Q: The target is a ferritin/DPS domain-containing protein from Alphaproteobacteria, possibly just one domain of it: MQYTHNTLSENTRGQSVELLNRHLAAAVDLHAQVKQAHWNVRGSSFSAVHEMFDNAAIEVGTYADLMAERAAALGGTAYGSVHVAAERSFLVPYPLGVAEARQHIFALSQAFSAFGQSAREAIGLSTSHGDPVTADLFTQVTRGMDRQLWLIESHEARS

The starting design is a 79-residue minibinder: MPSRRERLVRELRESVERRRAQKAQDVGPYNEVARELAEAGDDEERRSSLSKLLALVKAWVAADEQQIANLERAIREES

A model of the two together, with the target as the first chain:
Amino acid sequence: MQYTHNTLSENTRGQSVELLNRHLAAAVDLHAQVKQAHWNVRGSSFSAVHEMFDNAAIEVGTYADLMAERAAALGGTAYGSVHVAAERSFLVPYPLGVAEARQHIFALSQAFSAFGQSAREAIGLSTSHGDPVTADLFTQVTRGMDRQLWLIESHEARS
Amino acid sequence: MPSRRERLVRELRESVERRRAQKAQDVGPYNEVARELAEAGDDEERRSSLSKLLALVKAWVAADEQQIANLERAIREES
């Protein structure tokens, strides 16, 4: 049988690069939202929540790097500057005037849930347009977002 | 110089290896969470949290299996 899709076409790579850049913009935004929470959290569980937010920010940064590097490897340009993220992120803006740990936890839970849902859909999209390597990357990202959401929600229940 | 096809196959193999390693690593956490859930007693918040984590680990194993199958198929098609 003749192989018809042995290599990634320019169209497939273009679709993956667009998908990766969409999530890169949101990851830069999410990282900033987590750092905002990290810097401003107060309350009775401060030490544990402060460390949890720090670890979450590190993990989000790791996924931003993975997505940017994949976009470049596919022959695209990674667009992850702060101004691009501000314009293109699909996340809801982080609320102003948040002081209590519970409010920070709630806001971040919503952000991680939205990001994780989009990353999960990206697995299917990457698979459908014929880029299983990018689908595998989004599998890893989705797993990480699910774990971070679980950690964050666990502290909401205890605070 | 490796061809475009050779680079693609290398990426596919690296992804297979990563997914297989992740799947193999999930057995320990699954068993640990299941044990902690059995030991949680009357702590309903902890039981609920651990039940969610157990469900996530099961879903991750299923996703790992699906991605391994997709990647291995892509390798065969390139060979």

Where do they meet?

A: Two binder helices lie against a mostly helical stretch of the target from T127 to R158, and also reach the target's R70 and its loop from H5 to T7. The site mixes nonpolar side chains, such as P132, V133 and W150, with charged ones, such as D136, R143, D146 and R147. All the structures and binding outcomes here come from computation, not measurement. Each round makes one replacement in the binder and is compared with the running best.

Q: Assuming the E45R variant were built, would it beat the starting design at binding the target?

A: Probably not; they are predicted to be even. On binder helix 2, E45 rests against the target's A157, while arginine only grazes A157 and R158. Reversing the charge seems to matter little at this edge of the site, so E45 stays.

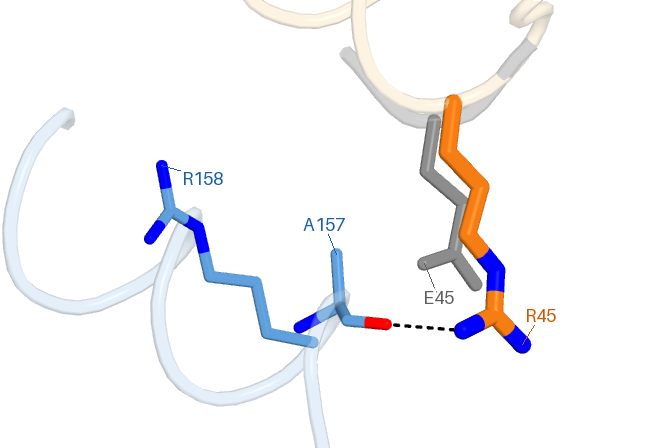
E45R beside the target's A157 and R158, with the old side chain in gray, the new one in orange and target residues in blue. The close-ups each come from a single predicted structure, whose polar contacts are dashed; the discussion ignores those that don't recur across predictions.

Q: N70I: good idea or bad idea for binding?

A: Good idea; predicted affinity rises. The binder's N70, on helix 2, hardly reaches the target's T127, whereas isoleucine settles against it. A compact nonpolar side chain probably suits the threonine's methyl group better than a polar amide does. N70I joins the running best.

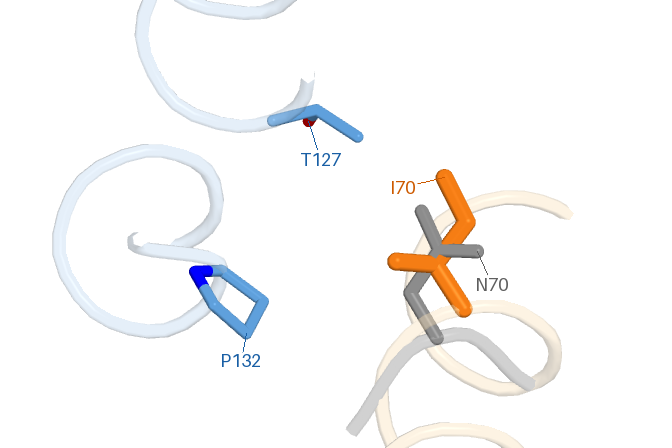
N70I with the target's T127 and P132.

Q: Tell me what Q67M does to affinity for the target.

A: It raises it, in the prediction. Q67 on helix 2 lies against the target's T139. Methionine instead contacts the target's P132, A135 and D136, and the binder's R19 takes up the contact with T139. The flexible, nonpolar chain plausibly fits the proline and alanine surface better than glutamine can. Q67M is carried forward.

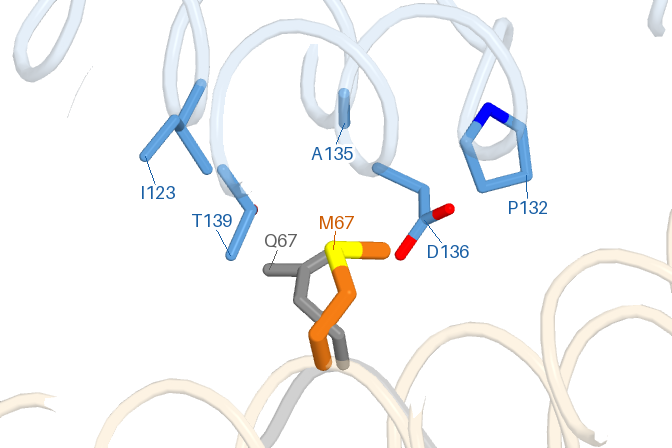
Q67M among the target's I123, P132, A135, D136 and T139.

Q: Give me a call on L8N: keep, cut, or indifferent?

A: Indifferent; predicted binding is flat. The binder's L8, on helix 1, sits against the target's T7 and L8, while asparagine just brushes T7. Elsewhere, the binder's Q22 gains a hydrogen bond to the target's Q140. Either these changes offset each other or the loop contact is worth little. The leucine stays.

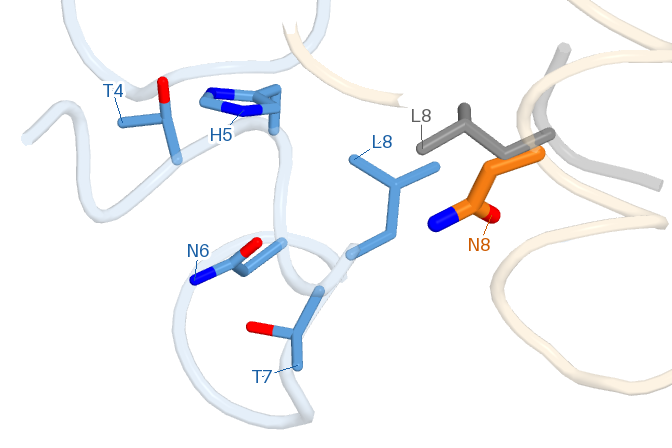
L8N next to the target's T4, H5, N6, T7 and L8.

Q: Does W60Y improve complementarity at the interface?

A: No, modelled binding worsens. W60 on helix 2 spreads across the target's R143, D146 and R147. Tyrosine forms hydrogen bonds to the backbone of R143 and R147, but packs only against R143. The broader tryptophan ring probably covers these side chains in a way the new bonds cannot make up for. W60 stays.

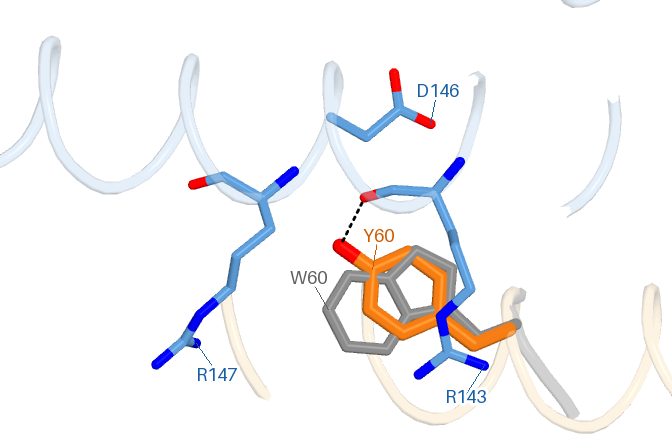
W60Y with the target's R143, D146 and R147.

Q: Does the E45P variant bind the target more tightly than the running best?

A: No, predicted binding is essentially unchanged. In the running best, E45 only skims the target's A157 and R158, and proline skims A157 alone. Proline often disrupts helices, but it may be tolerated because this position is near the start of helix 2. It is not adopted.

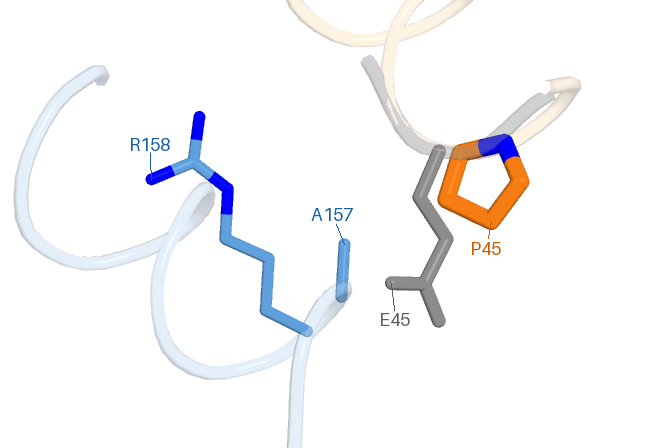
E45P beside the target's A157 and R158.

Q: If the I70W variant were built, would it beat the running best?

A: Probably not; it is predicted to fall far short. Tryptophan keeps isoleucine's contact with the target's T127 and extends to P132 and A135. However, the binder's M67 loses P132 and its R19 loses the target's T139. The large ring seems to crowd out its neighbor, so touching more of the target does not mean fitting it better. I70 stays.

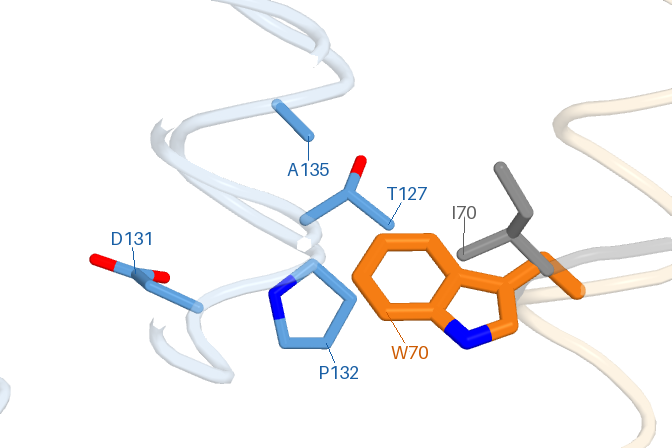
I70W among the target's T127, D131, P132 and A135.

Q: Is E78R a good idea or a bad one?

A: Neither, really; computed binding holds steady. E78, at the end of helix 2, makes a hydrogen bond to the target's T7, and arginine finds no lasting contact. An exposed bond like this probably gains little over bonding to water. The running best keeps E78.

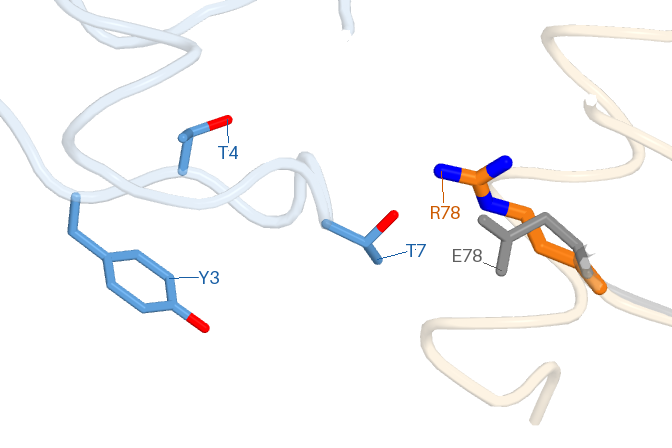
E78R near the target's Y3, T4 and T7.

Q: What does L53V do to affinity?

A: It lowers the predicted affinity. Both side chains touch the target's W150 from helix 2, but with valine the binder's S49 loses its hydrogen bonds to the target's W150 and S154. The shorter valine, branched close to the backbone, may seat this part of the helix differently against the ring. L53 stays.

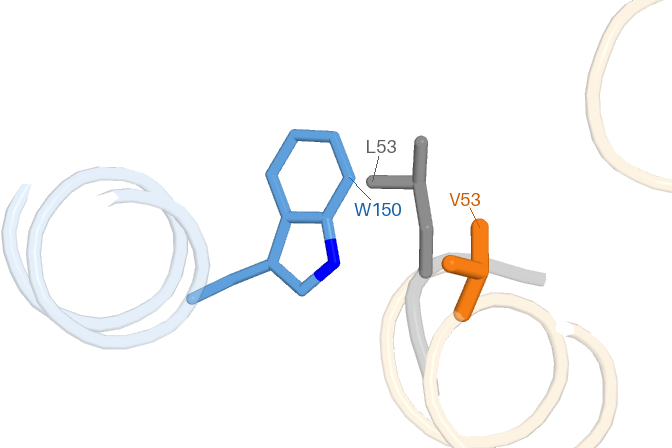
L53V against the target's W150.

Q: Your call on R19G: keep, cut, or indifferent?

A: Cut; predicted binding worsens sharply. From helix 1, R19 forms a salt bridge with the target's D136, lies against T139 and hydrogen-bonds to Q140. The glycine variant cannot be placed on the target with confidence, so its contacts are unknown. Glycine has no side chain to do that work, and it may also loosen the helix. R19 stays.

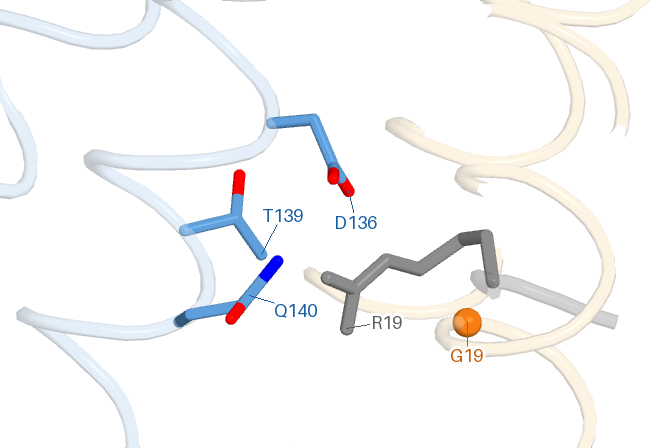
R19G with the target's D136, T139 and Q140.

Q: Does L12A make for a better fit with the target?

A: No, binding is expected to worsen. L12 on helix 1 nestles against the target's V133, which alanine scarcely reaches. The likely cost is the loss of nonpolar cover over that valine. The binder's distant S49 also loses a hydrogen bond to the target's W150, for no evident reason. L12 stays.

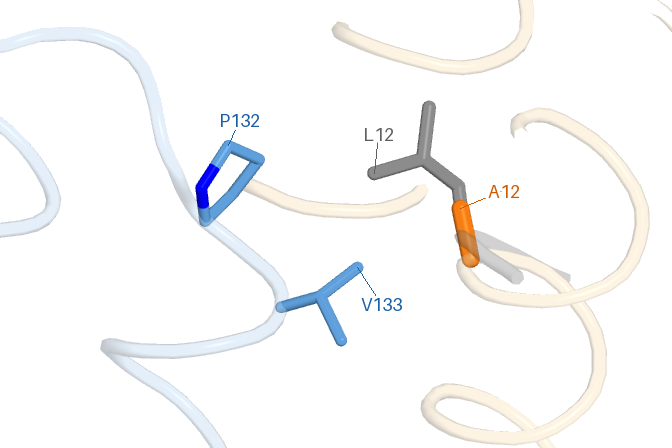
L12A beside the target's P132 and V133.

Q: Does S49T bind more tightly than the running best?

A: No, modelled binding is essentially the same. S49 on helix 2 hydrogen-bonds to the target's W150 and S154. Threonine keeps the backbone bond to W150, gives up the others and leans on W150 instead. Its extra methyl group may repay the lost bonds through packing. S49 is retained.

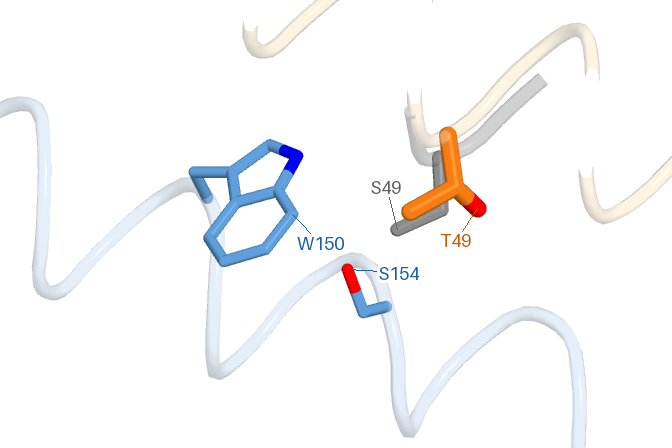
S49T with the target's W150 and S154.

Q: Assuming P29E were built, would it beat the running best?

A: Most likely, yes, going by the prediction. P29 on helix 1 has no stable contact with the target, but glutamate forms salt bridges with the target's R143 and R147. The binder's Q22 also gains a hydrogen bond to the target's Q140, while the binder's L8 leaves the target's T7. Placing a negative charge by the arginines is the likeliest benefit, though removing a helical proline could help too. P29E enters the running best.

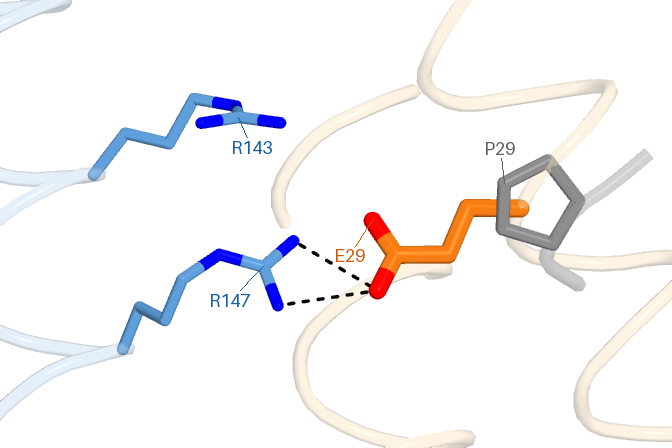
P29E with the target's R143 and R147.

Q: And L56E, good idea or bad idea?

A: Bad idea; predicted binding drops steeply. L56 on helix 2 lies against the target's D146 and W150. Glutamate gives up that packing and brings its negative charge close to D146, where the two probably repel. The binder's L12 also loses the target's V133. New contacts, from the binder's K52 to the target's W150 and E153 and from the binder's D26 to the target's R143, do not make up the difference. L56 stays.

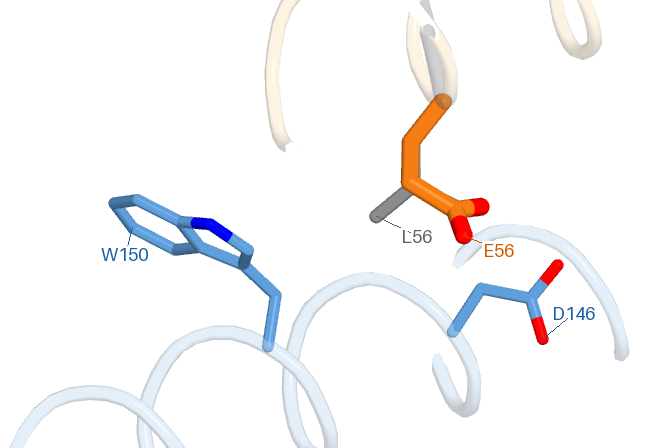
L56E beside the target's D146 and W150.

Q: Tell me what R7A does to affinity.

A: It leaves it unchanged, as modelled. The binder's R7, on helix 1, makes only glancing contact with the target's H5, and alanine makes none that lasts. There seems to be little to lose here. The replacement is not carried forward.

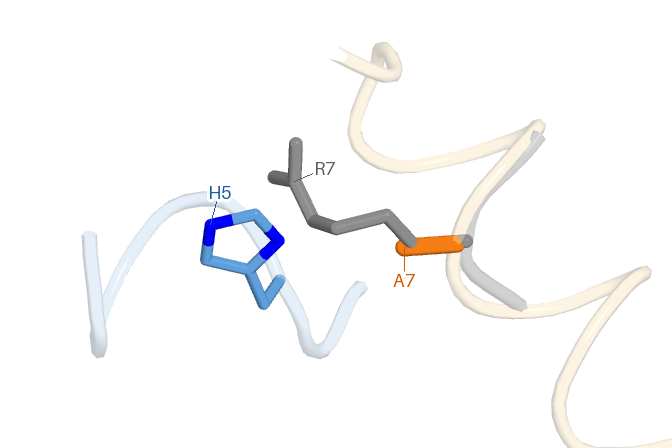
R7A near the target's H5.

Q: Keep, cut, or indifferent on R19Y?

A: Cut; computed binding is far worse. Tyrosine still hydrogen-bonds to the target's D136 and touches D136 and T139, but it loses arginine's salt bridge to D136 and bond to Q140. Along helix 1, the binder's E11, L12 and Q22 also lose the target's R70, V133 and Q140, respectively. A stiff, neutral ring apparently cannot stand in for arginine, and may shift the helix. R19 stays.

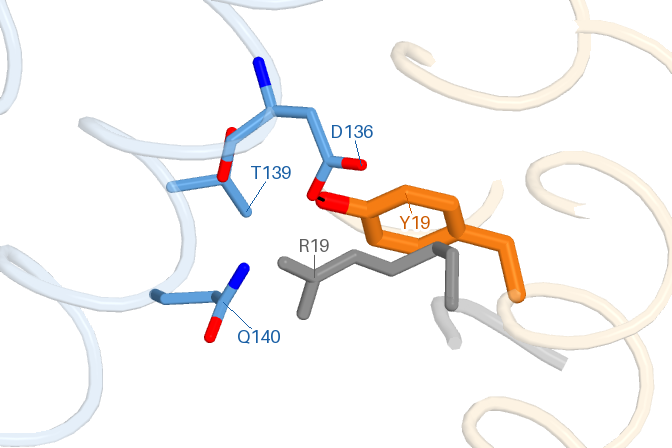
R19Y with the target's D136, T139 and Q140.

Q: Does R19S improve complementarity?

A: No, predicted binding worsens. Serine hydrogen-bonds to the target's D136 but lacks arginine's charge and its reach to T139 and Q140, and the binder's Q22 loses Q140 too. The binder's neighboring R18 picks up a salt bridge with D136, which may be why the drop is smaller than with glycine or tyrosine. R19 is kept.

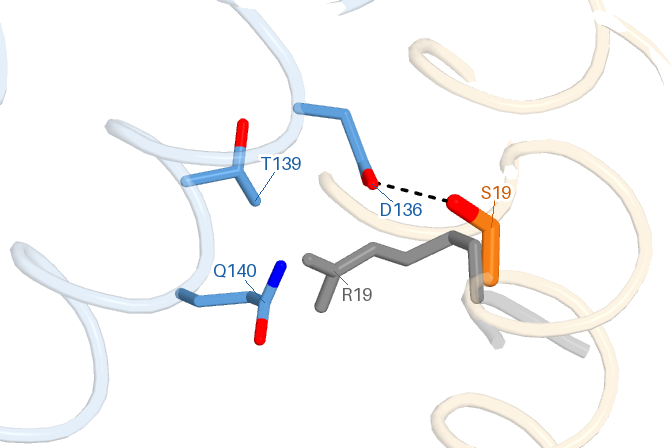
R19S with the target's D136, T139 and Q140.

Q: Does the E45Y variant bind more tightly than the running best?

A: No, binding is predicted to be about the same. Tyrosine rests on the target's A157, where glutamate only brushes A157 and R158. The binder's L8 regains the target's T7, while its L12 loses the target's V133. With arginine, proline and tyrosine all making no difference, position 45 appears to contribute little. E45 stays.

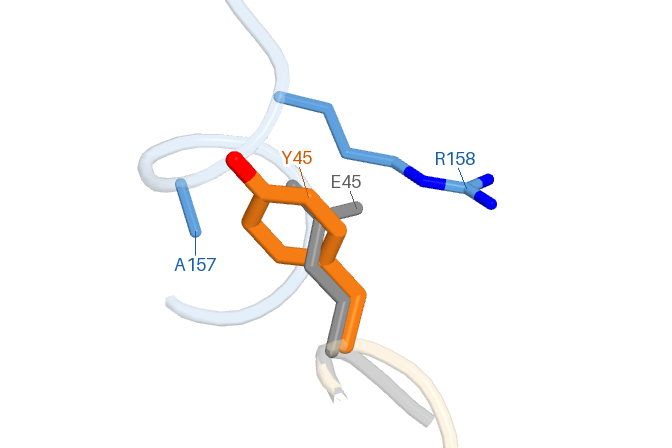
E45Y beside the target's A157 and R158.

Q: Which design is best overall?

A: The one carrying N70I, Q67M and P29E, which has a confidently modelled interface and is predicted to bind far better than the start: MPSRRERLVRELRESVERRRAQKAQDVGEYNEVARELAEAGDDEERRSSLSKLLALVKAWVAADEQMIAILERAIREES

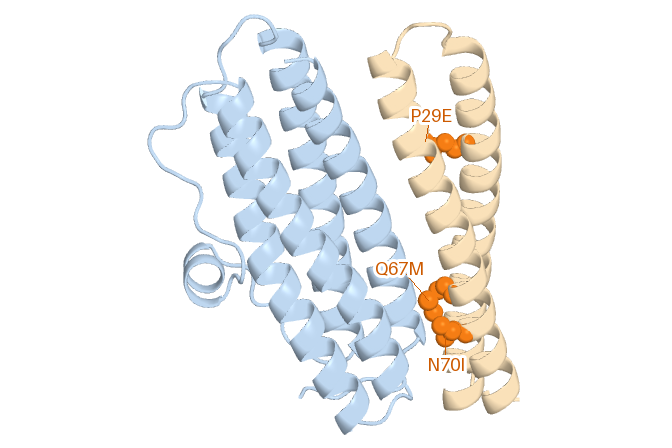
The whole final complex, with the target in pale blue, the binder in pale orange and the side chains that differ from the start as orange spheres.

Q: What does this target want from a binder?

A: On binder helix 1, the predictions favor charges that complement the target: arginine at 19, reaching D136, T139 and Q140, and glutamate at 29, facing R143 and R147. They also favor leucine at 12 to cover the target's V133. The binder's E11 and D26 pair with the target's R70 and R143, though neither is tested by replacement.

On helix 2, they favor nonpolar side chains of the proper size: leucines at 53 and 56 against the target's W150, tryptophan at 60 across R143, D146 and R147, methionine at 67 by P132 and A135, and isoleucine at 70 against T127. Serine and threonine serve equally at 49, and the replacements tried at binder positions 7, 8, 45 and 78 make little predicted difference.

The predictions argue against giving up the binder's R19, putting a negative charge at 56 beside the target's D146, forcing a bulky ring into 70, or shrinking the side chains at 12, 53 and 60.